Nanobody substitutions against a gamma carbonic anhydrase family protein

The target is a gamma carbonic anhydrase family protein from Zetaproteobacteria.

Target sequence: MALIDTKPTLHASAWLADSADVLGSVVVGADSSLWYQSVARGDIEPIVIGNRTNIQDHSTLHTSKGAPCTVGNDVTVGHRVILHGCTIGDGCLVGMGSIVMDHAVLEAGCFLAAGSLVPEGKTLRGGFLYAGSPAKERRELTPEEKAFLIKSADNYVNLAKSHQAALSND

Starting nanobody (VHH), numbered sequentially along the chain: EVQLVESGGGLVQAGGSLRLSCAASGSTFSISSGGWYRQAPGKQRVVVASIFSEDGTIYSNSVKGRFTISRDNAKNTVYLQMNSLKPEDTAVYYCWLRLSDGNAYWGQGTQVTVSS

Predicted starting complex, target first:
Amino acid sequence: MALIDTKPTLHASAWLADSADVLGSVVVGADSSLWYQSVARGDIEPIVIGNRTNIQDHSTLHTSKGAPCTVGNDVTVGHRVILHGCTIGDGCLVGMGSIVMDHAVLEAGCFLAAGSLVPEGKTLRGGFLYAGSPAKERRELTPEEKAFLIKSADNYVNLAKSHQAALSND
Amino acid sequence: EVQLVESGGGLVQAGGSLRLSCAASGSTFSISSGGWYRQAPGKQRVVVASIFSEDGTIYSNSVKGRFTISRDNAKNTVYLQMNSLKPEDTAVYYCWLRLSDGNAYWGQGTQVTVSS
Repeated sequence: MALIDTKPTLHASAWLADSADVLGSVVVGADSSLWYQSVARGDIEPIVIGNRTNIQDHSTLHTSKGAPCTVGNDVTVGHRVILHGCTIGDGCLVGMGSIVMDHAVLEAGCFLAAGSLVPEGKTLRGGFLYAGSPAKERRELTPEEKAFLIKSADNYVNLAKSHQAALSND
Repeated sequence: EVQLVESGGGLVQAGGSLRLSCAASGSTFSISSGGWYRQAPGKQRVVVASIFSEDGTIYSNSVKGRFTISRDNAKNTVYLQMNSLKPEDTAVYYCWLRLSDGNAYWGQGTQVTVSS
């Protein structure tokens, strides 16, 4: 199946920065945003990005044969992250500079610290802080951290709307 | 060997309904995500609906409000309920499922034909 010929499906309220590249089999949900110089390339397997999810600057979503990339709702994907053929559950925060490899699964509510590497096929249970290369479970999230995961996605929904308004010259 | 068993396609009159099924056979792993594409003759393949996490669903604008994607975890099956069908919905419909082992699988495709 040649997915390069597939048109992306973008919700009307999604915002893509002018420098973001989205091509092939990519679905982007409501109030989600792809920021400057981010890339979602759905040419091998599908990419699904849920609602109110932000894919920050310089981040890349790609896939391998047999390994689609699925990002849930209310996810923060920090700057310069690579999501390759993985599943990111709802409400996760993927810290800047992290790499999540084929078949890896972050269950809902994971906090992955900056610069972490999640190896191929690894499953991270939700509600915990993970860090390192390879990423290791460090501790249970505090109530403040759990609240921050929710707030982070919401902050980016509003920030994306501000950027969209400012750059449209309206 | 894991196989996806697709069913529920066929010929239907405009305004009618069909229910597509996509079941994972030969696996004890649960469904983590999945979805449906369609490809009409001479057209690009497009995403129809996707399901992820427990309640996460996304629909293309052309089917929103008419189609519903759902799953039955006990049967390891994803469904696409297609209501208020239009001739424009005529296509081959392909399912894909990602199981909890992290692997993804594709169905062979099911023809849906909507006559006016």

All structures and outcomes here are computed predictions, and none comes from a measurement.

The first mutant, S33T in CDR1 of the binder, is predicted to strengthen binding greatly. The starting design has no reliable placement on the target, whereas the mutant settles with T33 against target V48 and T70. Threonine keeps serine's hydroxyl and adds a methyl group, which probably fits the nonpolar surface these two residues offer. S33T is carried forward.

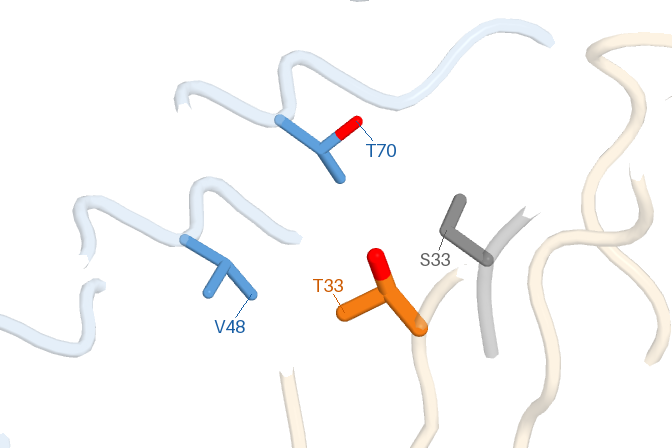
S33T beside target V48 and T70, with the old side chain in gray, the new one in orange and target residues in blue. Only one of the repeated predictions is pictured each time, with dashes for its possible hydrogen bonds; the text follows the consensus of the predictions, so the two can differ.

With A104G in CDR3, computed binding goes down sharply from the best design so far. Binder A104 rests on target P68, but glycine keeps no consistent contact, and the nanobody shifts position. Losing the methyl group likely removes a small hydrophobic support and may also loosen the loop. Alanine stays.

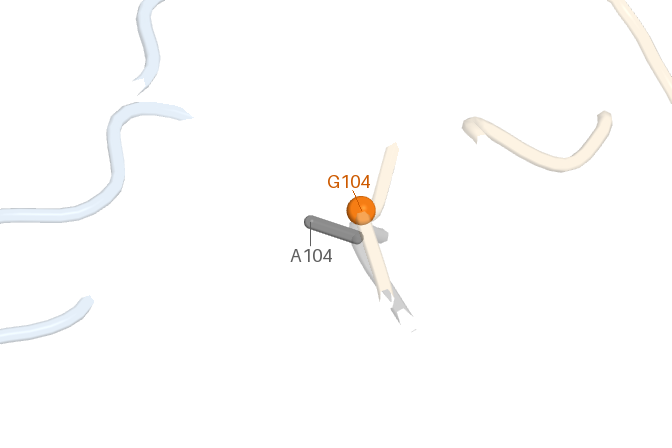
A104G, with the old binder superimposed on the new pose and no target residue near enough to draw.

N103R, also in CDR3, is predicted to boost binding. Binder N103 only grazes target H103, and the arginine has no persistent partner in this model, so the contacts do not explain the gain. The best design so far becomes S33T/N103R.

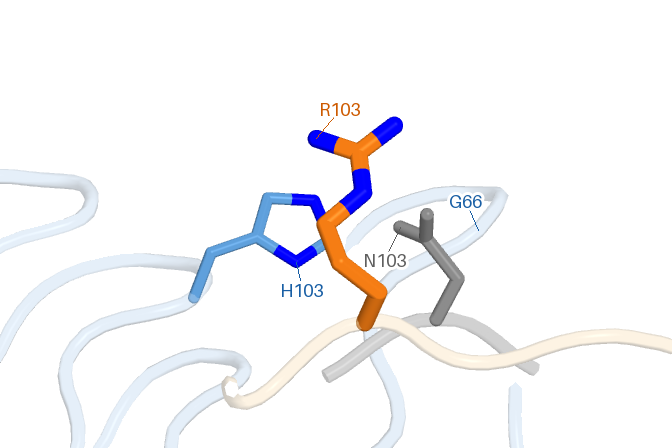
Binder N103R with target G66 and H103.

The CDR2 mutant F52Y/S53L is far inferior by the score. Beforehand, binder F52 lies against target V48, G50 and N51, while binder S53 hydrogen-bonds to target N73 and D90. Afterwards, the nanobody cannot be placed with confidence. A leucine side chain cannot make serine's hydrogen bonds, which is a plausible cause, although the added tyrosine hydroxyl could also contribute. Neither substitution is kept.

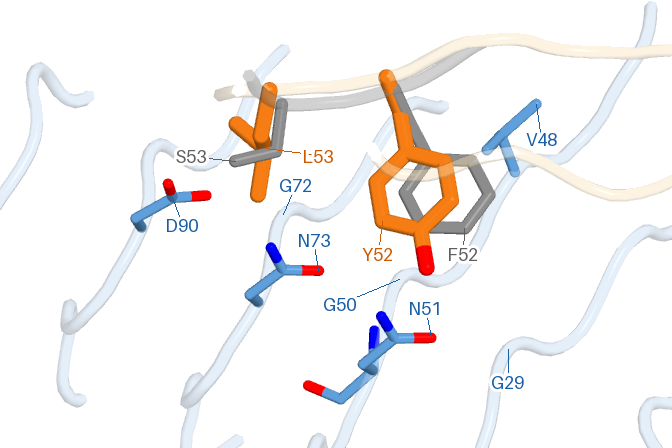
F52Y/S53L overlaid on the earlier pose, with target G29, V48, G50, N51, G72, N73 and D90.

For F52W/R98Q, which changes CDR2 and CDR3 together, the modelled interface improves greatly. Like the phenylalanine, W52 covers target V48 and G50, but it trades target N51 for V27 and G29 and hydrogen-bonds to target N73. Its broad ring seems well matched to a surface of valines and glycines. Binder Q98 retains arginine's packing against target P68 and T70 and its hydrogen bonds to target T70 and T87. It gives up the packing against target C86 and the bonds to the target backbone at P68, G85 and C86.

Elsewhere, binder R103 now hydrogen-bonds to target H103, and binder A104 forms a backbone-to-backbone hydrogen bond with target G66. Binder W106 packs against target L3 in place of E45 and G66, and binder W96 leaves target T70. The gain cannot be assigned to either substitution alone. Both are kept, making S33T/F52W/R98Q/N103R the best design so far.

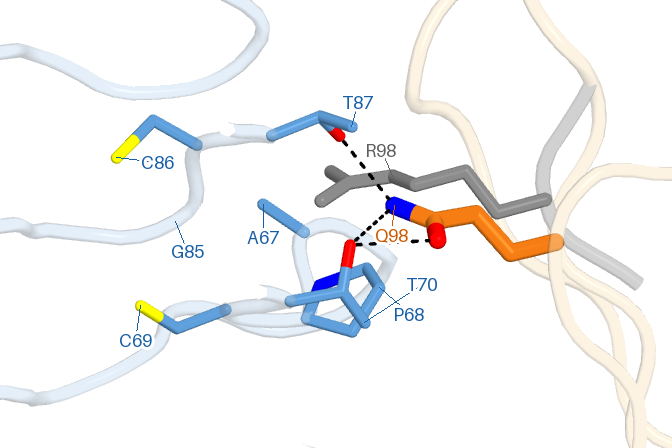
R98Q with target A67, P68, C69, T70, G85, C86 and T87.

G56Y/W96I is predicted to weaken binding severely. Binder G56 in CDR2 only brushes target N51, while binder W96 in CDR3 spans the nonpolar patch of target P46, V48 and P68. The mutant has no dependable pose. Isoleucine may be too small to cover that patch, or tyrosine may crowd a loop position suited to glycine, and the pair cannot separate these effects. Both are dropped.

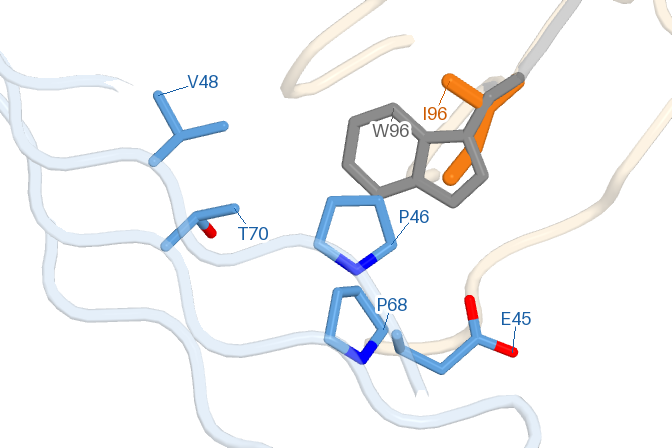
W96I overlaid on the earlier pose, with target E45, P46, V48, P68 and T70.

Computed binding goes down with W52Y in CDR2. Tyrosine still lies on target V27, V48 and G50, and it touches and hydrogen-bonds to target N51, but it loses target G29 and the bond to target N73. This single substitution suggests that tryptophan's wider ring and the position of its hydrogen bond suit the site better. W52 stays.

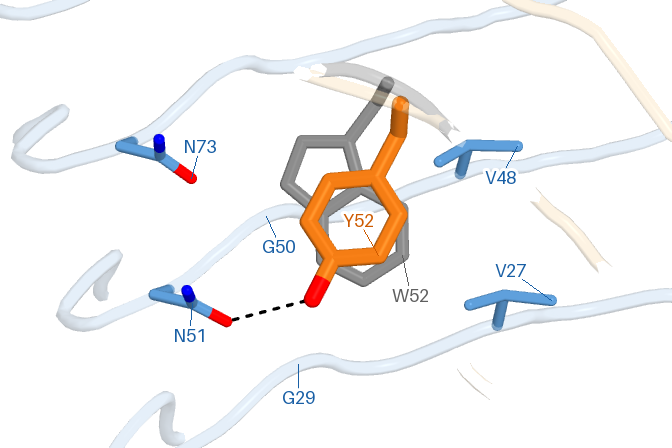
W52Y with target V27, G29, V48, G50, N51 and N73.

In the CDR3 mutant Q98N/R103E, the modelled interface deteriorates markedly. Asparagine, one methylene shorter than glutamine, still meets target P68 but no longer reaches target T70 or T87. Binder E103 loses arginine's packing and hydrogen bond with target H103 and only skims target G66, P68 and H103. New contacts from binder Y37, Q44 and G102, to target S25, K7 and H103 respectively, do not appear to compensate. Either substitution could be responsible, and neither is retained.

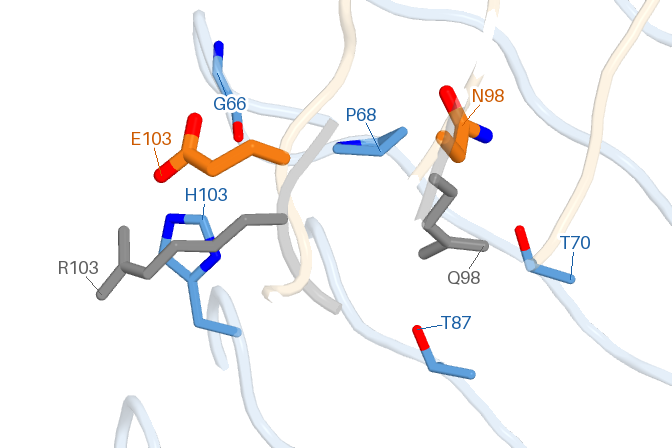
Q98N/R103E with target G66, P68, T70, T87 and H103.

Q98E, on its own in CDR3, is predicted to diminish binding greatly. Where glutamine engages target P68, T70 and T87, glutamate leaves the nanobody without a convincing placement. The two side chains are nearly the same size, so the likely difficulty is chemical: glutamate lacks the amide's hydrogen-bond donor and carries a negative charge that is costly to bury. Q98 stays.

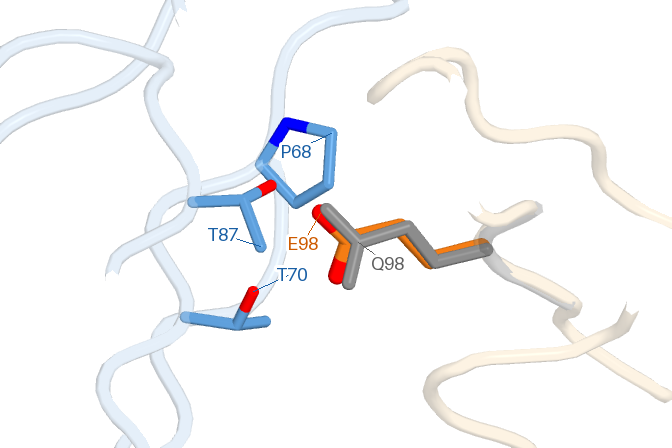
Q98E overlaid on the earlier pose, with target P68, T70 and T87.

G102L in CDR3 leaves computed binding about level. The glycine makes only glancing contact with target G66, P68, T87, H103 and V105, whereas leucine sits against the last two. In the binder framework, Y37 gains packing against target T6 and S25, and Q44 bonds to the backbone of target D5. However, binder W52 loses target V27, binder Q98 stops packing against target T70, and binder R103 loses its bond to target H103. Gains and losses seem to cancel, and the substitution is not adopted.

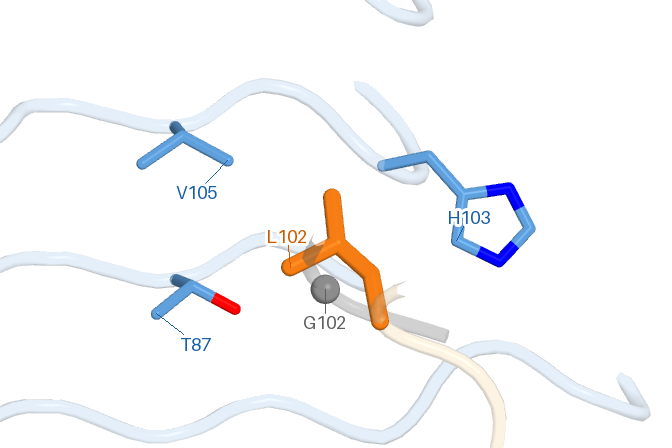
G102L with target T87, H103 and V105.

A104L, in the same loop, is inferior by the score to the best design so far. Leucine keeps target P68 and adds target P46, and binder Y37 gains packing against target S25. But the backbone hydrogen bond with target G66 disappears, binder W96 comes off target P68, and binder R103 comes off target H103. The bulkier side chain probably displaces CDR3. Together with the glycine result, this points to a space about the size of a methyl group, and A104 is retained.

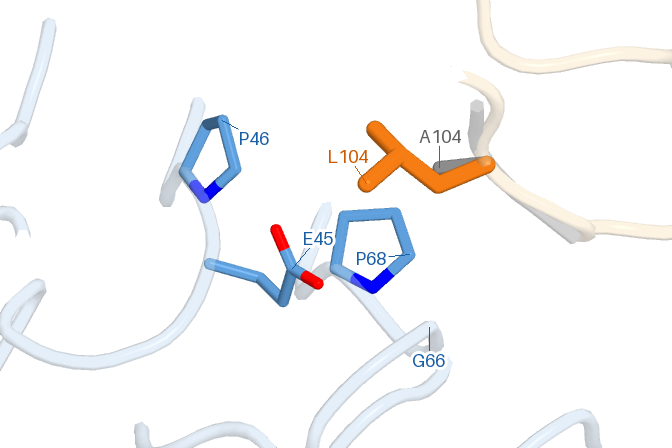
A104L with target E45, P46, G66 and P68.

S53D/D101S, in CDR2 and CDR3, is predicted to weaken binding. Binder D53 preserves serine's hydrogen bond to target N73 but puts a negative charge near target D90. Binder D101 has only faint contact with target H103 and V105, and its replacement with V105 alone. Binder S50 picks up target V27, while binder W106 loses target L3. Repulsion from target D90 is a reasonable explanation, though S53D is not tested alone. The pair is set aside.

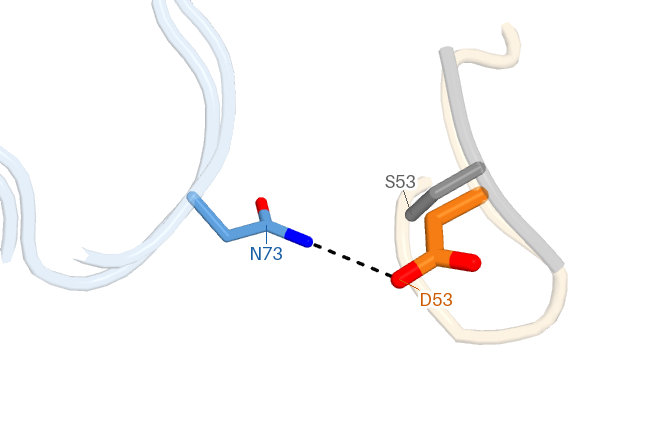
S53D with target N73.

With W52H/R103K, again in CDR2 and CDR3, computed binding goes down steeply. The smaller histidine ring keeps target V48 and G50 but loses target V27, G29 and the bond to N73, although binder S50 now meets target V27. Lysine preserves the positive charge at binder position 103, yet it lets go of target H103 and finds no lasting alternative. Both losses may matter, and W52 and R103 stay.

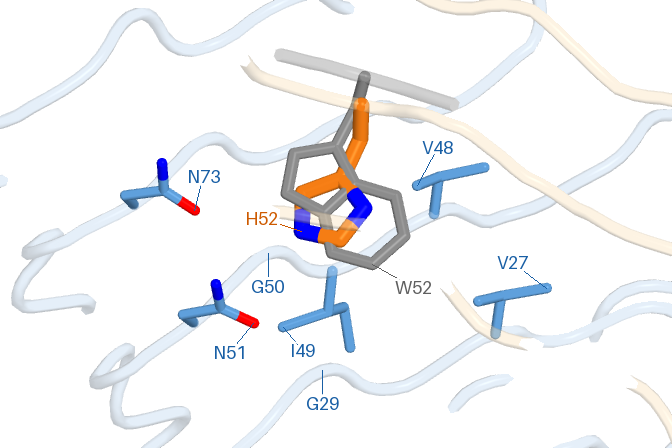
W52H with target V27, G29, V48, I49, G50, N51 and N73.

S50I/Q98M is predicted to leave binding essentially unchanged. In CDR2, serine's light touch on target V27 gives way to isoleucine packing against target V48, and binder W52 loses target V27. In CDR3, methionine preserves glutamine's packing against target P68 and T70 without the hydrogen bonds to target T70 and T87. A long, neutral side chain may therefore matter more than those bonds, or the isoleucine may be making up for their loss. The pair is not carried forward.

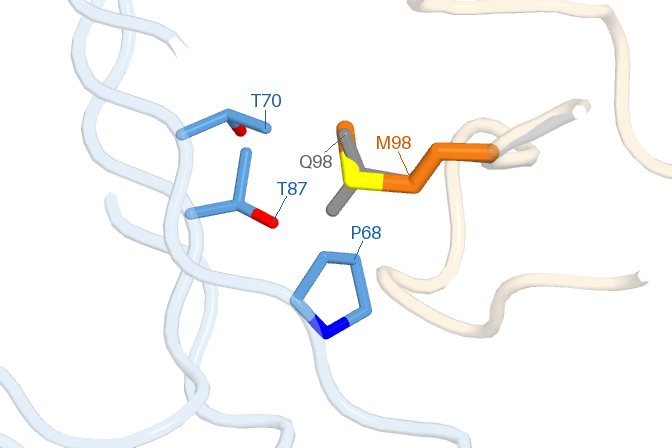
Q98M with target P68, T70 and T87.

With Q98T in CDR3, the modelled interface deteriorates substantially. Threonine holds on to target P68 but loses target T70 and T87, and binder W96 slips off target P68. Like asparagine, it is capable of hydrogen bonding but appears too short to reach the two target threonines. Glutamine is retained.

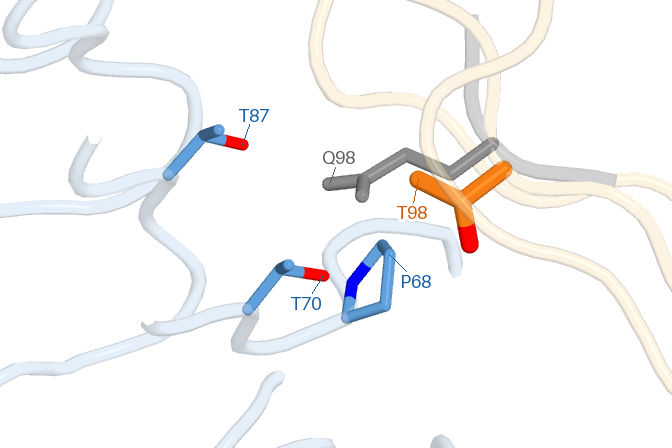
Q98T with target P68, T70 and T87.

The best design overall is S33T/F52W/R98Q/N103R. It is far superior to the starting design by the score, and its interface is predicted with confidence.

Final sequence: EVQLVESGGGLVQAGGSLRLSCAASGSTFSISTGGWYRQAPGKQRVVVASIWSEDGTIYSNSVKGRFTISRDNAKNTVYLQMNSLKPEDTAVYYCWLQLSDGRAYWGQGTQVTVSS

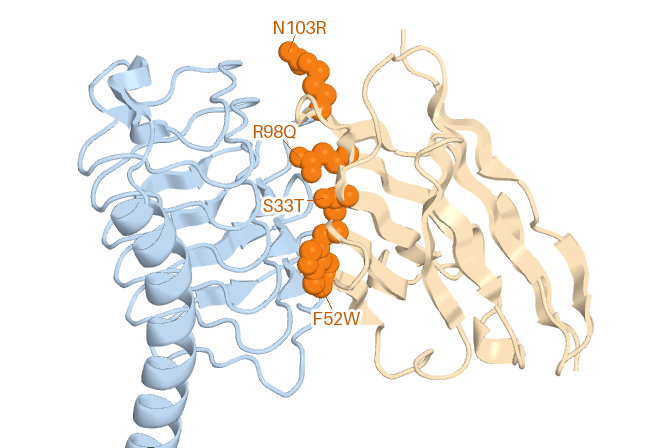
The whole final complex, with the target in pale blue, the binder in pale orange and side chains that differ from the start as orange spheres.

Against this target, the predictions favor a binder that covers the strand residues V27, V48 and T70 and the loop prolines P46 and P68, with hydrogen bonds nearby. In CDR1 they favor threonine over serine at position 33, against target V48. In CDR2 they favor a broad tryptophan ring at 52 and a small, neutral hydrogen-bonding residue at 53, both reaching target N73. In CDR3 the preferred arrangement has tryptophan at 96 on the nonpolar patch, a neutral side chain at 98 long enough to reach target T70, arginine at 103 beside target H103, and alanine at 104 on target P68. Binder I58 in CDR2 and the framework residues Y37, Q44, R45 and W106 also contact the target in the model, but their preferences are untested.

The predictions disfavor a short or acidic side chain at binder position 98, a smaller ring at 52, and either glycine or leucine at 104. On the weaker evidence of paired substitutions, they also argue against leucine or aspartate at 53, tyrosine at 56, isoleucine at 96, and glutamate or lysine at 103. Extra hydrophobic contact in CDR3 brings no predicted benefit where it comes at the expense of existing packing and hydrogen bonds.